Interviewer: The target is the regulatory protein RecX from Lachnospiraceae: MIITEICQLRPKSKMKRVKMEDGSSFVLYSGEIRRMSFLREGNDLSREERDTIFQEILLPRAKKRCLHLLEKQDYTSRSLIRKLTQGGYPEELAEAAVAYAASFHYVDDLRYAQNFVRFHQDKKSVKRLRMDLMAKGVSSDLIDMAIETELTVDETAQIQELLKKKHYDPTEKDPKIKAKMYRFLAGRGYASSLILDAMRSYEDDVFEV

The starting design is a 72-residue minibinder: MDIEKLERALLKLMRDFKKIRSKEEHEEARRELEEVAEEFGAEEYFLHFMIAIRANDEEALRRALEQVRRER

Predicted structure:
């Protein structure tokens, strides 16, 4: 495969991007490129030469970068792959590095989701938790499992405390005032069926006294 | 190499790490891990140990130690 361009990764960077005719690329240090005489614009990079660079240089480097990222914080698999590809690693090597980390349990999307639900449920509705985890690349099945295992917050009780705090009249019959309260609760991210059930439950509690 | 002694030291650090409340305490715990890894000749596995300890994940720690055992 023909090398079409070797260019500086950024101004003043000691790293260069090696671009191929198919649009693929990888990043190496300038010194590495100097030591490999076959890495020149216009040259045909053989499959064997590419595989050697990938397996002996880039994959070990991607694995080490992956561990450095994980040392600092937890990540989802998708977020790690994205971080590595943004750092110039071919996607196949980013995926391999993340699989390597996963083989040690250093990355685990269920653990990530469970921790996320555990630590954010007091400040975020279940709908918001789900949306945030989806954005981080966690599958819906794992989000469901994390909510099932970690959610301890009673959202109905949260809504009822908000109704009390806002001094909402449990005997209110004006549909405009009810709609205003509904929109307030919806704006905080509670599901409509939950809001309606909680408002009805709040009204029923008046008759039990 | 005494892997069982290394494991006991790392599990102790994992328990201590859960109690950390400040950046200063975090930096001290990191230094202690560096010293433990050096004492056992396992410096190349520092990141493996740190990740498992930060994650508070005993399975991750056991897999890291199995890697040490296999490469020794």
């Amino acid at each position: 495969m023909i090398i079409t361009e070797i260019c500086q990764l950024r101004p003043k960077s000691k790293m260069k991007r090696v671009k191929m005719e198919d649009g693929s690329s990888f990043v190496l240090y300038s010194g590495e490129i100097r030591r490999m005489s076959f890495l020149r614009e216009g040259n045909d990079l053989s499959r064997e030469e590419r595989d050697t660079i990938f397996q002996e240089i880039l994959l070990p480097r991607a694995k080490k970068r992956c561990l450095h990222l994980l040392e600092k914080q937890d990540y989802t698999s998708r977020s790690l792959i994205r971080k590595l590809t943004q750092g110039g690693y071919p996607e196949e090597l980013a995926e391999a590095a993340v699989a390597y980390a996963a083989s040690f349990h250093y990355v685990d999307d269920l653990r990530y989701a469970q921790n996320f639900v555990r630590f954010h449920q007091d400040k975020k509705s279940v709908k918001r938790l789900r949306m945030d985890l989806m954005a981080k690349g966690v599958s819906s099945d794992l989000i469901d499992m994390a909510i099932e295992t970690e959610l301890t917050v009673d959202e109905t009780a949260q809504i009822q405390e908000l109704l009390k705090k806002k001094h909402y009249d449990p005997t209110e019959k004006d549909p405009k005032i009810k709609a205003k309260m509904y929109r307030f609760l919806a704006g905080r991210g509670y599901a409509s069926s939950l809001i309606l059930d909680a408002m009805r439950s709040y009204e029923d509690d008046v008759f039990e006294v | 190499m005494d892997i069982e002694k290394l494991e006991r030291a790392l599990l102790k650090l994992m328990r201590d790490f859960k109690k950390i409340r400040s950046k200063e305490e975090h930096e001290e715990a990191r230094r202690e891990l560096e010293e433990v890894a050096e004492e056992f000749g396992a410096e190349e596995y520092f990141l493996h140990f740190m990740i498992a300890i930060r994650a508070n994940d005993e399975e991750a720690l056991r897999r890291a130690l199995e890697q040490v055992r296999r490469e020794r």

Where do they meet?

Designer: Binder helix 3 lies against the target's Leu67, Leu70, Glu71 and Tyr106, while the following loop and helix 4 reach its Phe104, His105 and Arg111. All structures here are model-generated and the binding effects are predicted from them, so neither is measured.

Interviewer: Binder Ile51, in helix 3, touches target Leu67, Leu70, Glu71 and Tyr106; Gln67, in helix 4, touches target Phe104. Suppose someone changes Ile51 to Arg and Gln67 to Trp. Is that an upgrade?

Designer: No, a large predicted downgrade, so the starting design remains our baseline. The binder sits differently, with Arg51 hydrogen-bonding to target Leu70's backbone and Trp67 against target His105. A charge probably suits that greasy patch poorly, though Trp67 may share the blame.

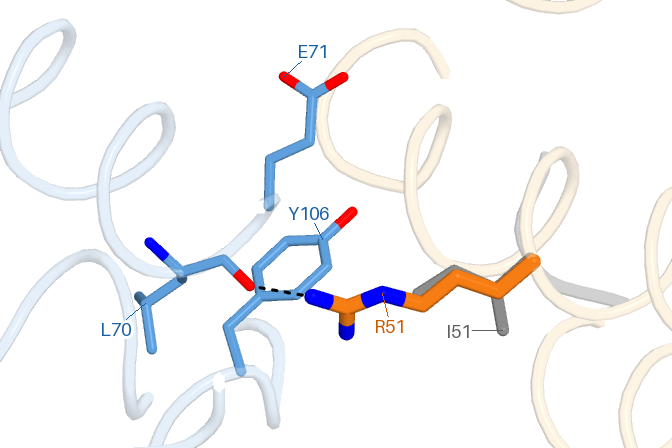
Ile51 to Arg near target Leu70, Glu71 and Tyr106, with the old binder overlaid on the new pose (old side chain gray, new orange, target blue). Only one of the repeated predictions is pictured each time, with dashes for its possible hydrogen bonds; the text goes by what most predictions agree on, which may be fewer bonds.

Interviewer: Binder Ala55, in helix 3, grazes target Arg111. Would Ala55 to Ile, with Gln67 to Leu beside target Phe104, raise or lower binding?

Designer: Raise it, by prediction, and both substitutions enter the baseline. Ile55 reaches target Tyr106 and Arg111, binder Leu67 keeps the Phe104 contact, and binder His48 gains a hydrogen bond to target Tyr100. Added hydrophobic contact may help, but neither substitution can be credited alone.

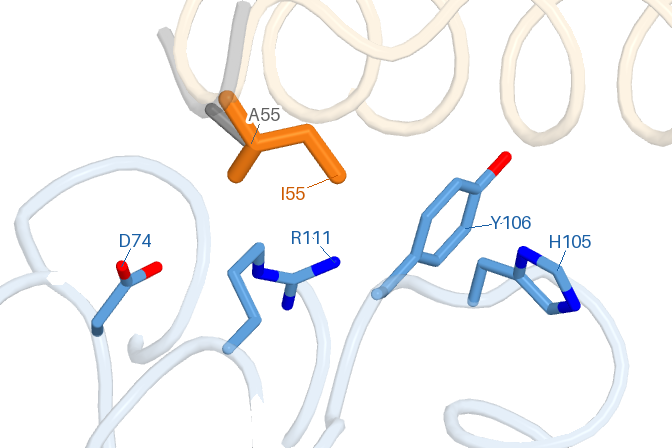
Ala55 to Ile among target Asp74, His105, Tyr106 and Arg111.

Interviewer: Binder Leu11, in helix 1, and Lys19, in a loop, make no lasting target contact. Tell me if Leu11 to Phe with Lys19 to Arg compromises binding.

Designer: No, predicted binding is intact but no better, so the baseline stands. Neither new residue engages the target, which probably explains it.

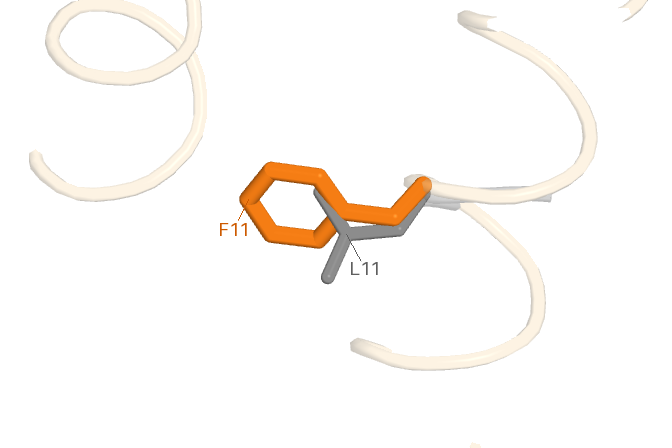
Leu11 to Phe, with no target residue nearby.

Interviewer: The binder's loop residue Asp57 forms a salt bridge with target Arg111, and Glu59, in helix 4, leans on target His105. Estimate whether Asp57 to Val with Glu59 to Asp improves, impairs or maintains binding.

Designer: It is expected to impair it severely, and the variant is dropped. It cannot be placed reliably on the target, so its contacts are unknown. Removing Arg111's charge partner is one plausible cause.

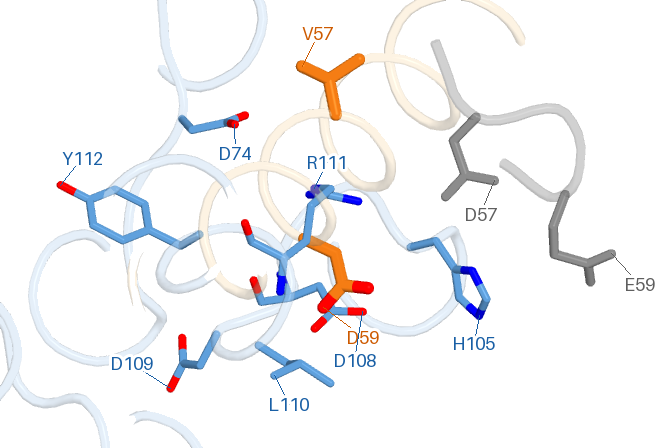
Asp57 to Val and Glu59 to Asp, overlaid on the earlier pose near target His105 and Arg111.

Interviewer: Binder His48, in helix 3, hydrogen-bonds to target Tyr100 and Tyr106 and, like binder Leu67, touches target Phe104. Would His48 to Phe with Leu67 to Met be an upgrade?

Designer: No, a steep computed downgrade, so neither is kept. No dependable binding arrangement emerges. Phenylalanine cannot make histidine's side-chain hydrogen bonds, which may matter, but methionine's effect cannot be separated out.

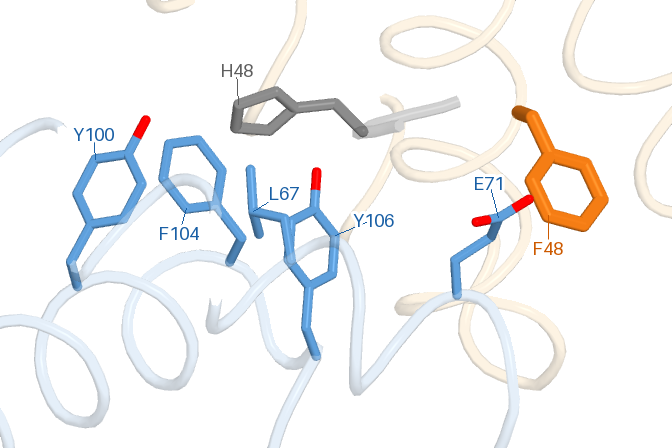
His48 to Phe, overlaid on the earlier pose near target Tyr100, Phe104 and Tyr106.

Interviewer: Binder Leu47, in helix 3, rests against target Leu67, His68 and Glu71; Arg63, in helix 4, bonds to target Ser103's backbone. Should Leu47 to Tyr with Arg63 to Val raise or lower binding?

Designer: Lower it sharply, the prediction says, so the baseline holds. Tyr47 hydrogen-bonds to target His68 but leaves target Leu67, and Val63 touches only target Phe104. The new bond apparently cannot repay the lost packing and backbone bond.

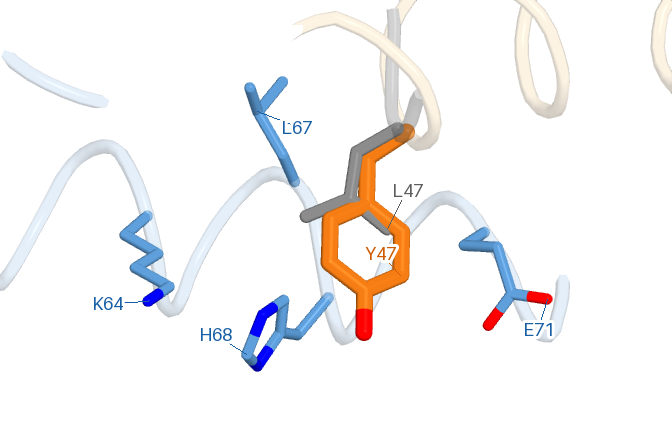
Leu47 to Tyr beside target Lys64, Leu67, His68 and Glu71.

Interviewer: In binder helix 4, Ala60 meets target Tyr106 and Leu67 meets target Phe104. Does Ala60 to Met with Leu67 to Phe compromise binding?

Designer: Yes, modelled binding is compromised, and both are discarded. The new residues keep those partners and Met60 adds target His105, but binder Ile55 and the backbone of binder His48 lose their hold on Tyr106. Extra bulk may nudge these neighbours away.

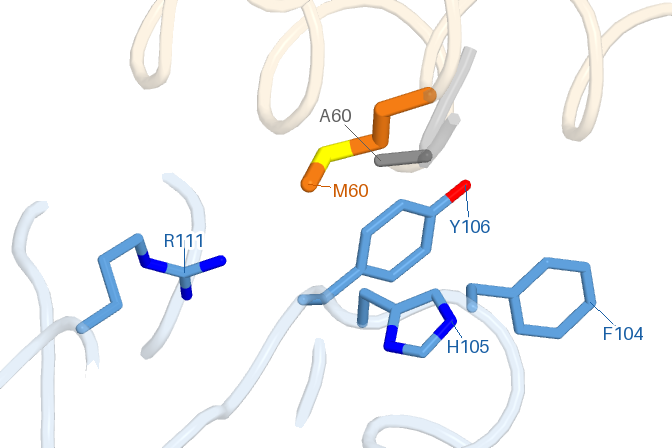
Ala60 to Met near target Phe104, His105, Tyr106 and Arg111.

Interviewer: In binder helix 3, Phe46 skims target Glu71, while His48 bonds to target Tyr100 and Tyr106. What is your estimate for Phe46 to Ile with His48 to Gln?

Designer: It likely maintains predicted binding, leaving the baseline unchanged. Ile46 has no persistent contact, while Gln48 hydrogen-bonds to both tyrosines. Set beside the phenylalanine variant, this suggests that position 48 needs polar groups more than a ring.

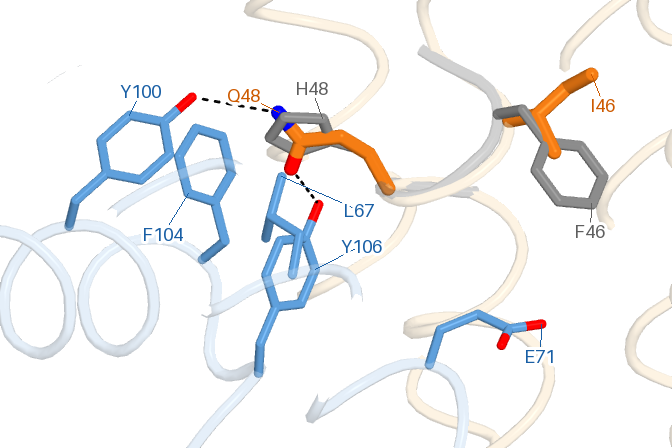
His48 to Gln and Phe46 to Ile, with target Glu71, Tyr100 and Tyr106.

Interviewer: Binder Ile55 contacts target Tyr106 and Arg111, and Arg63 bonds to target Ser103's backbone. Suppose we take Ile55 to Ala and Arg63 to Asn. An upgrade?

Designer: No, more of a wash in the prediction, and neither carries forward. Ala55 hardly reaches Arg111, while Asn63 bonds to target Phe104's backbone. One backbone bond may be standing in for another, or the two substitutions may offset each other.

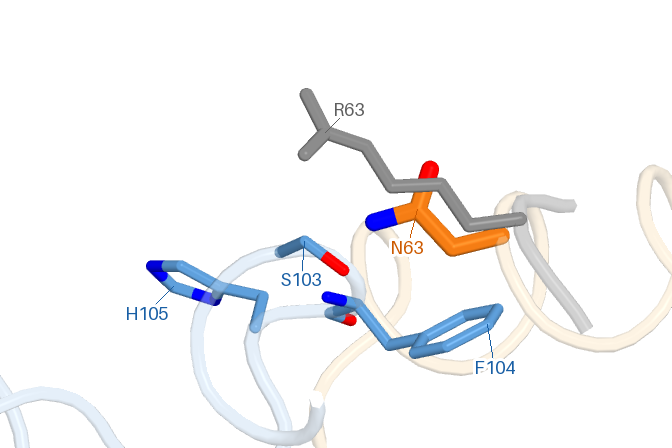
Arg63 to Asn beside target Ser103, Phe104 and His105.

Interviewer: In binder helix 3, Met50 touches target Glu71. Arg54 bonds to the backbones of target Leu70, Glu71 and Gln73 and pairs with target Asp74. Would Met50 to Ala with Arg54 to Lys raise or lower binding?

Designer: Neither; binding is expected to stay about level, and the baseline stays too. Ala50 still touches Glu71, while Lys54 keeps the Leu70 bond without the salt bridge. Retaining a positive hydrogen-bond donor may be enough here.

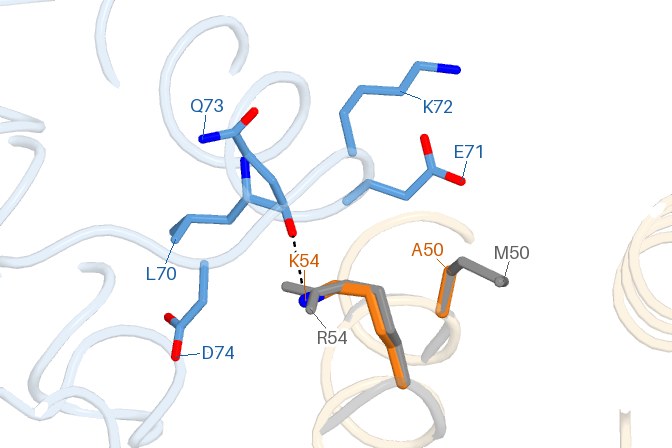
Arg54 to Lys and Met50 to Ala near target Leu70, Glu71 and Asp74.

Interviewer: Binder Ala37, in helix 2, has no regular target partner, and Arg63 still bonds to target Ser103's backbone. Tell me if Ala37 to Leu with Arg63 to Asn compromises binding.

Designer: It doesn't; it strengthens predicted binding, and this variant becomes the baseline. Asn63 bonds to target Phe104's backbone and binder His26 gains hydrogen bonds to target Glu71, although binder Ile55 loosens. Leu37 stays off the target and might act through the binder's fold. Since Asn63 also appears in a neutral variant, the credit is unresolved.

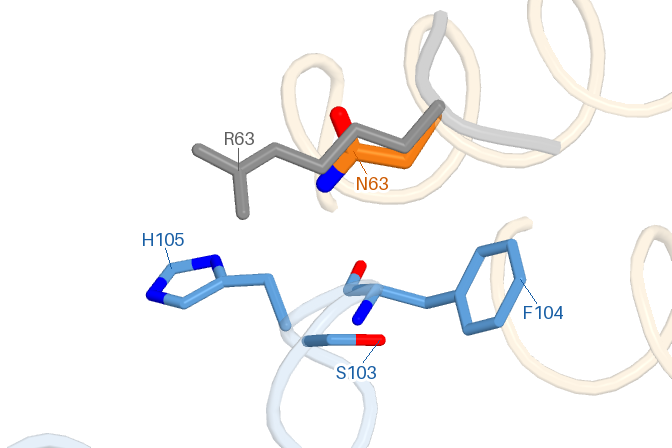
Arg63 to Asn with target Ser103, Phe104 and His105.

Interviewer: Binder Arg54 holds the target's backbone and Asp74, and Ala60 sits against target Tyr106. Does Arg54 to Tyr with Ala60 to Phe improve, impair or maintain binding?

Designer: It greatly impairs computed binding and is set aside. The binder's placement is too uncertain to read contacts from. Losing the positive charge, crowding position 60, or both could be responsible.

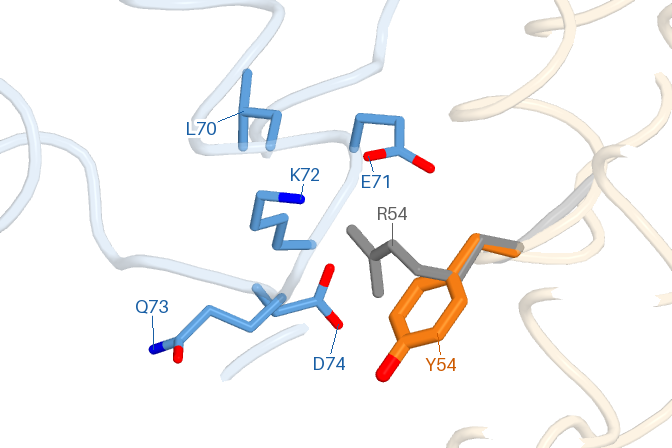
Arg54 to Tyr, overlaid on the earlier pose near target Leu70, Glu71 and Asp74.

Interviewer: Binder Arg54 and Asp57 form salt bridges with target Asp74 and Arg111, respectively. Would Arg54 to Glu with Asp57 to Ala be an upgrade?

Designer: No, a major predicted downgrade, and it is not adopted. Glu54 puts negative charge close to target Glu71, Ala57 loses touch with the target, and binder His26 lets go of Glu71. Repulsion and the missing salt bridges are the likely reasons.

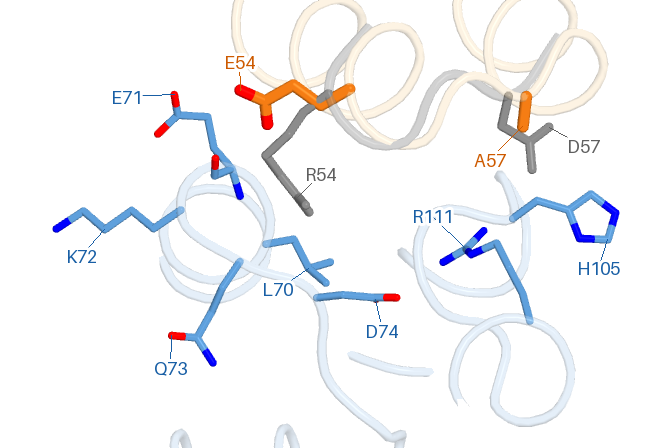
Arg54 to Glu and Asp57 to Ala near target Glu71, Asp74, His105 and Arg111.

Interviewer: Binder Ile51 nestles among target Leu67, Leu70, Glu71 and Tyr106, and binder Ala60 shares that tyrosine. Would Ile51 to Tyr with Ala60 to Pro raise or lower binding?

Designer: Lower it considerably, as modelled, so both are rejected. Tyr51 retains only Leu70 and Tyr106, and Pro60 scarcely meets Tyr106. The large ring may fit poorly, and proline may disturb helix 4.

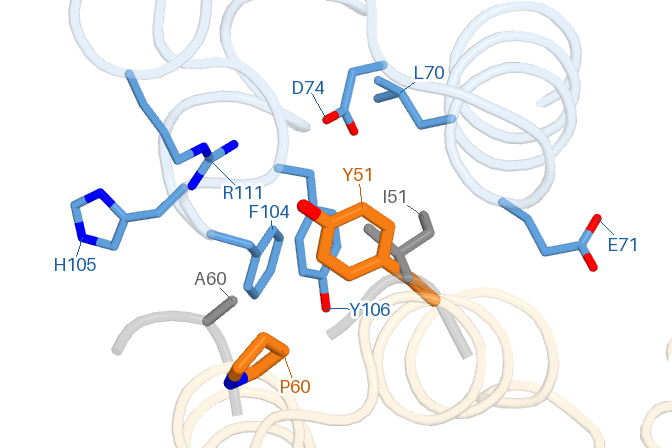
Ile51 to Tyr and Ala60 to Pro near target Leu70, Glu71 and Tyr106.

Interviewer: Binder Glu59 lies against target His105, and Asn63 bonds to target Phe104's backbone. Is binding compromised by Glu59 to Ser with Asn63 to His?

Designer: No, it is predicted to remain about the same, and the baseline is retained. Ser59 hydrogen-bonds to His105, while His63 touches Phe104 without the backbone bond. Gains and losses may roughly balance.

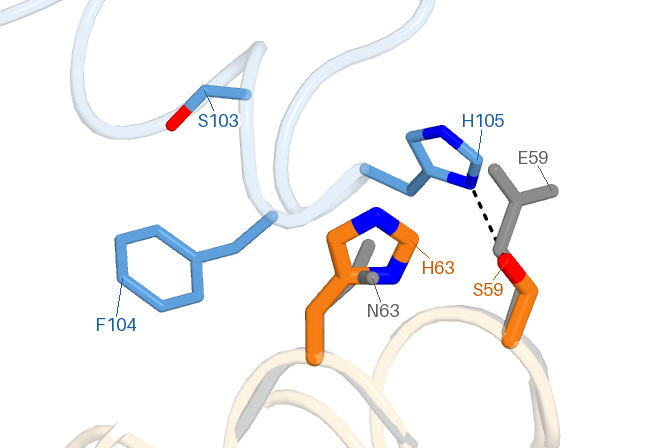
Asn63 to His and Glu59 to Ser beside target Ser103, Phe104 and His105.

Interviewer: Binder Ile55 now only brushes the target, and Arg72, at the binder's tail, has no stable contact. Estimate the effect of Ile55 to Ala with Arg72 to Gly.

Designer: It is expected to maintain binding, with no change of baseline. Ala55 just reaches target Arg111 and Gly72 remains free, so both side chains seem dispensable in this setting.

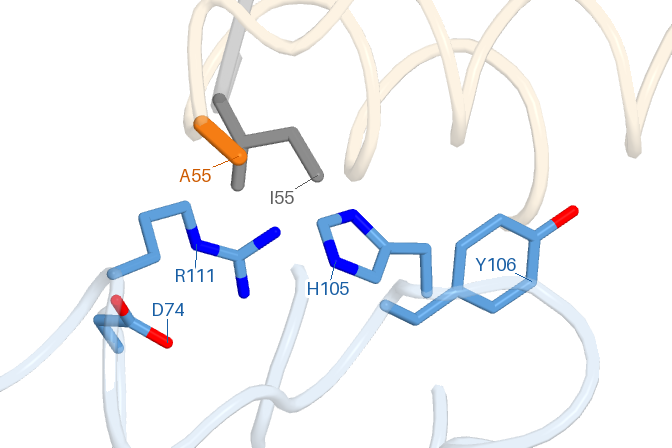
Ile55 to Ala near target Asp74, His105, Tyr106 and Arg111.

Interviewer: Binder Ile51 covers target Leu67, Leu70, Glu71 and Tyr106; Ala64, in helix 4, lightly touches target Phe104 and Tyr106. Suppose someone tries Ile51 to Val with Ala64 to Glu. An upgrade?

Designer: No, a large downgrade in predicted binding, so neither stays. Val51 loses target Leu67, Glu64 gains no firm contact, and the salt bridges to target Asp74 and Arg111 disappear. Thinner packing or a charge beside the aromatic rings could be at fault.

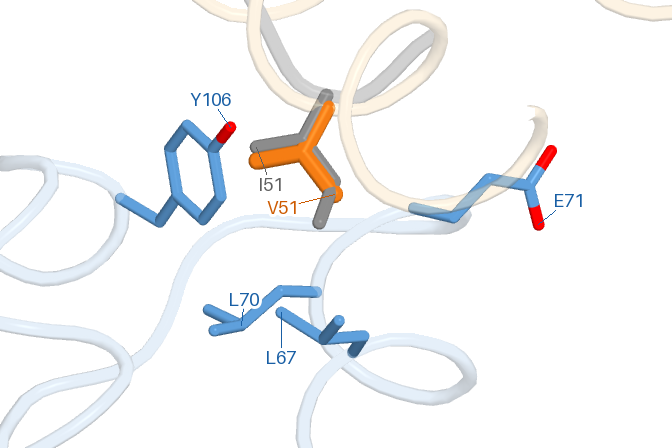
Ile51 to Val among target Leu67, Leu70, Glu71 and Tyr106.

Interviewer: With binder Ile51 on that same patch and Ala60 against target Tyr106, would Ile51 to Val with Ala60 to Leu raise or lower binding?

Designer: Lower it greatly, by prediction, and the baseline is kept. Val51 keeps isoleucine's partners here, but Leu60 trades Tyr106 for target His105, and binder His26 loses target Glu71. Crowding at 60 is plausible, yet both Val51 variants fare badly, so the cause remains open.

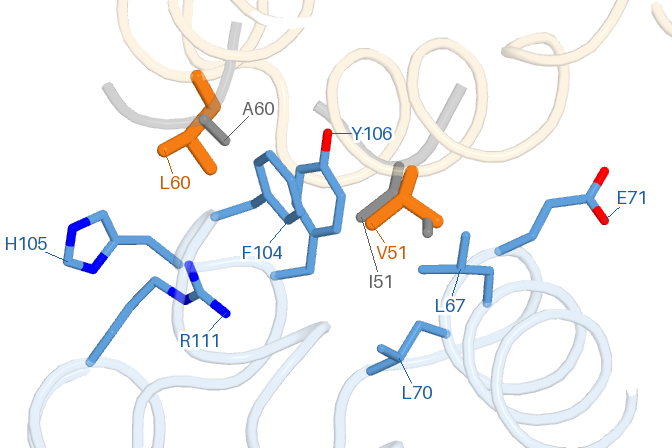
Ile51 to Val and Ala60 to Leu near target Leu67, Leu70, His105 and Tyr106.

Interviewer: Which design comes out best overall?

Designer: The one carrying Ala37 to Leu, Ala55 to Ile, Arg63 to Asn and Gln67 to Leu. Its interface is modelled with confidence, and it is predicted to bind far better than the start.

Its sequence is: MDIEKLERALLKLMRDFKKIRSKEEHEEARRELEEVLEEFGAEEYFLHFMIAIRINDEEALRNALELVRRER

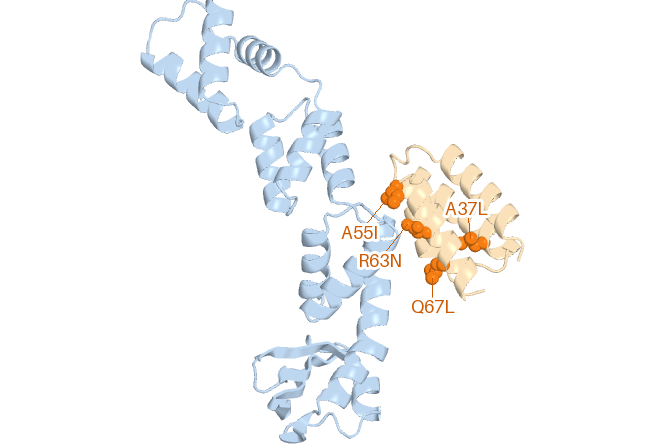
The final complex, with the target pale blue, the binder pale orange and side chains that differ from the start as orange spheres.

Interviewer: So what does this target want from a binder?

Designer: The substitutions come in pairs, so preferences at single positions are inferences. The predictions favor a hydrophobic centre, with binder Leu47 and Ile51 against the target helix bearing Leu67 and Leu70, and binder Leu67 on target Phe104.

Around that centre, they favor matched polar groups on the binder: His or Gln at 48 for target Tyr100 and Tyr106, Arg or Lys at 54 for the target backbone around Leu70, and Asp57 for target Arg111. In the best design, binder His26 and Arg30 also engage target Glu71, and Asn63 bonds to target Phe104's backbone. Binder positions 50, 55, 59 and 63 allow some variety.

They favor keeping binder Ala60 small, since every variant replacing it fares worse, as does every variant replacing Ile51. They also weigh against an acidic or aromatic residue at 54, a nonpolar one at 48 or 57, and possibly tyrosine at 47 or a charge at 64.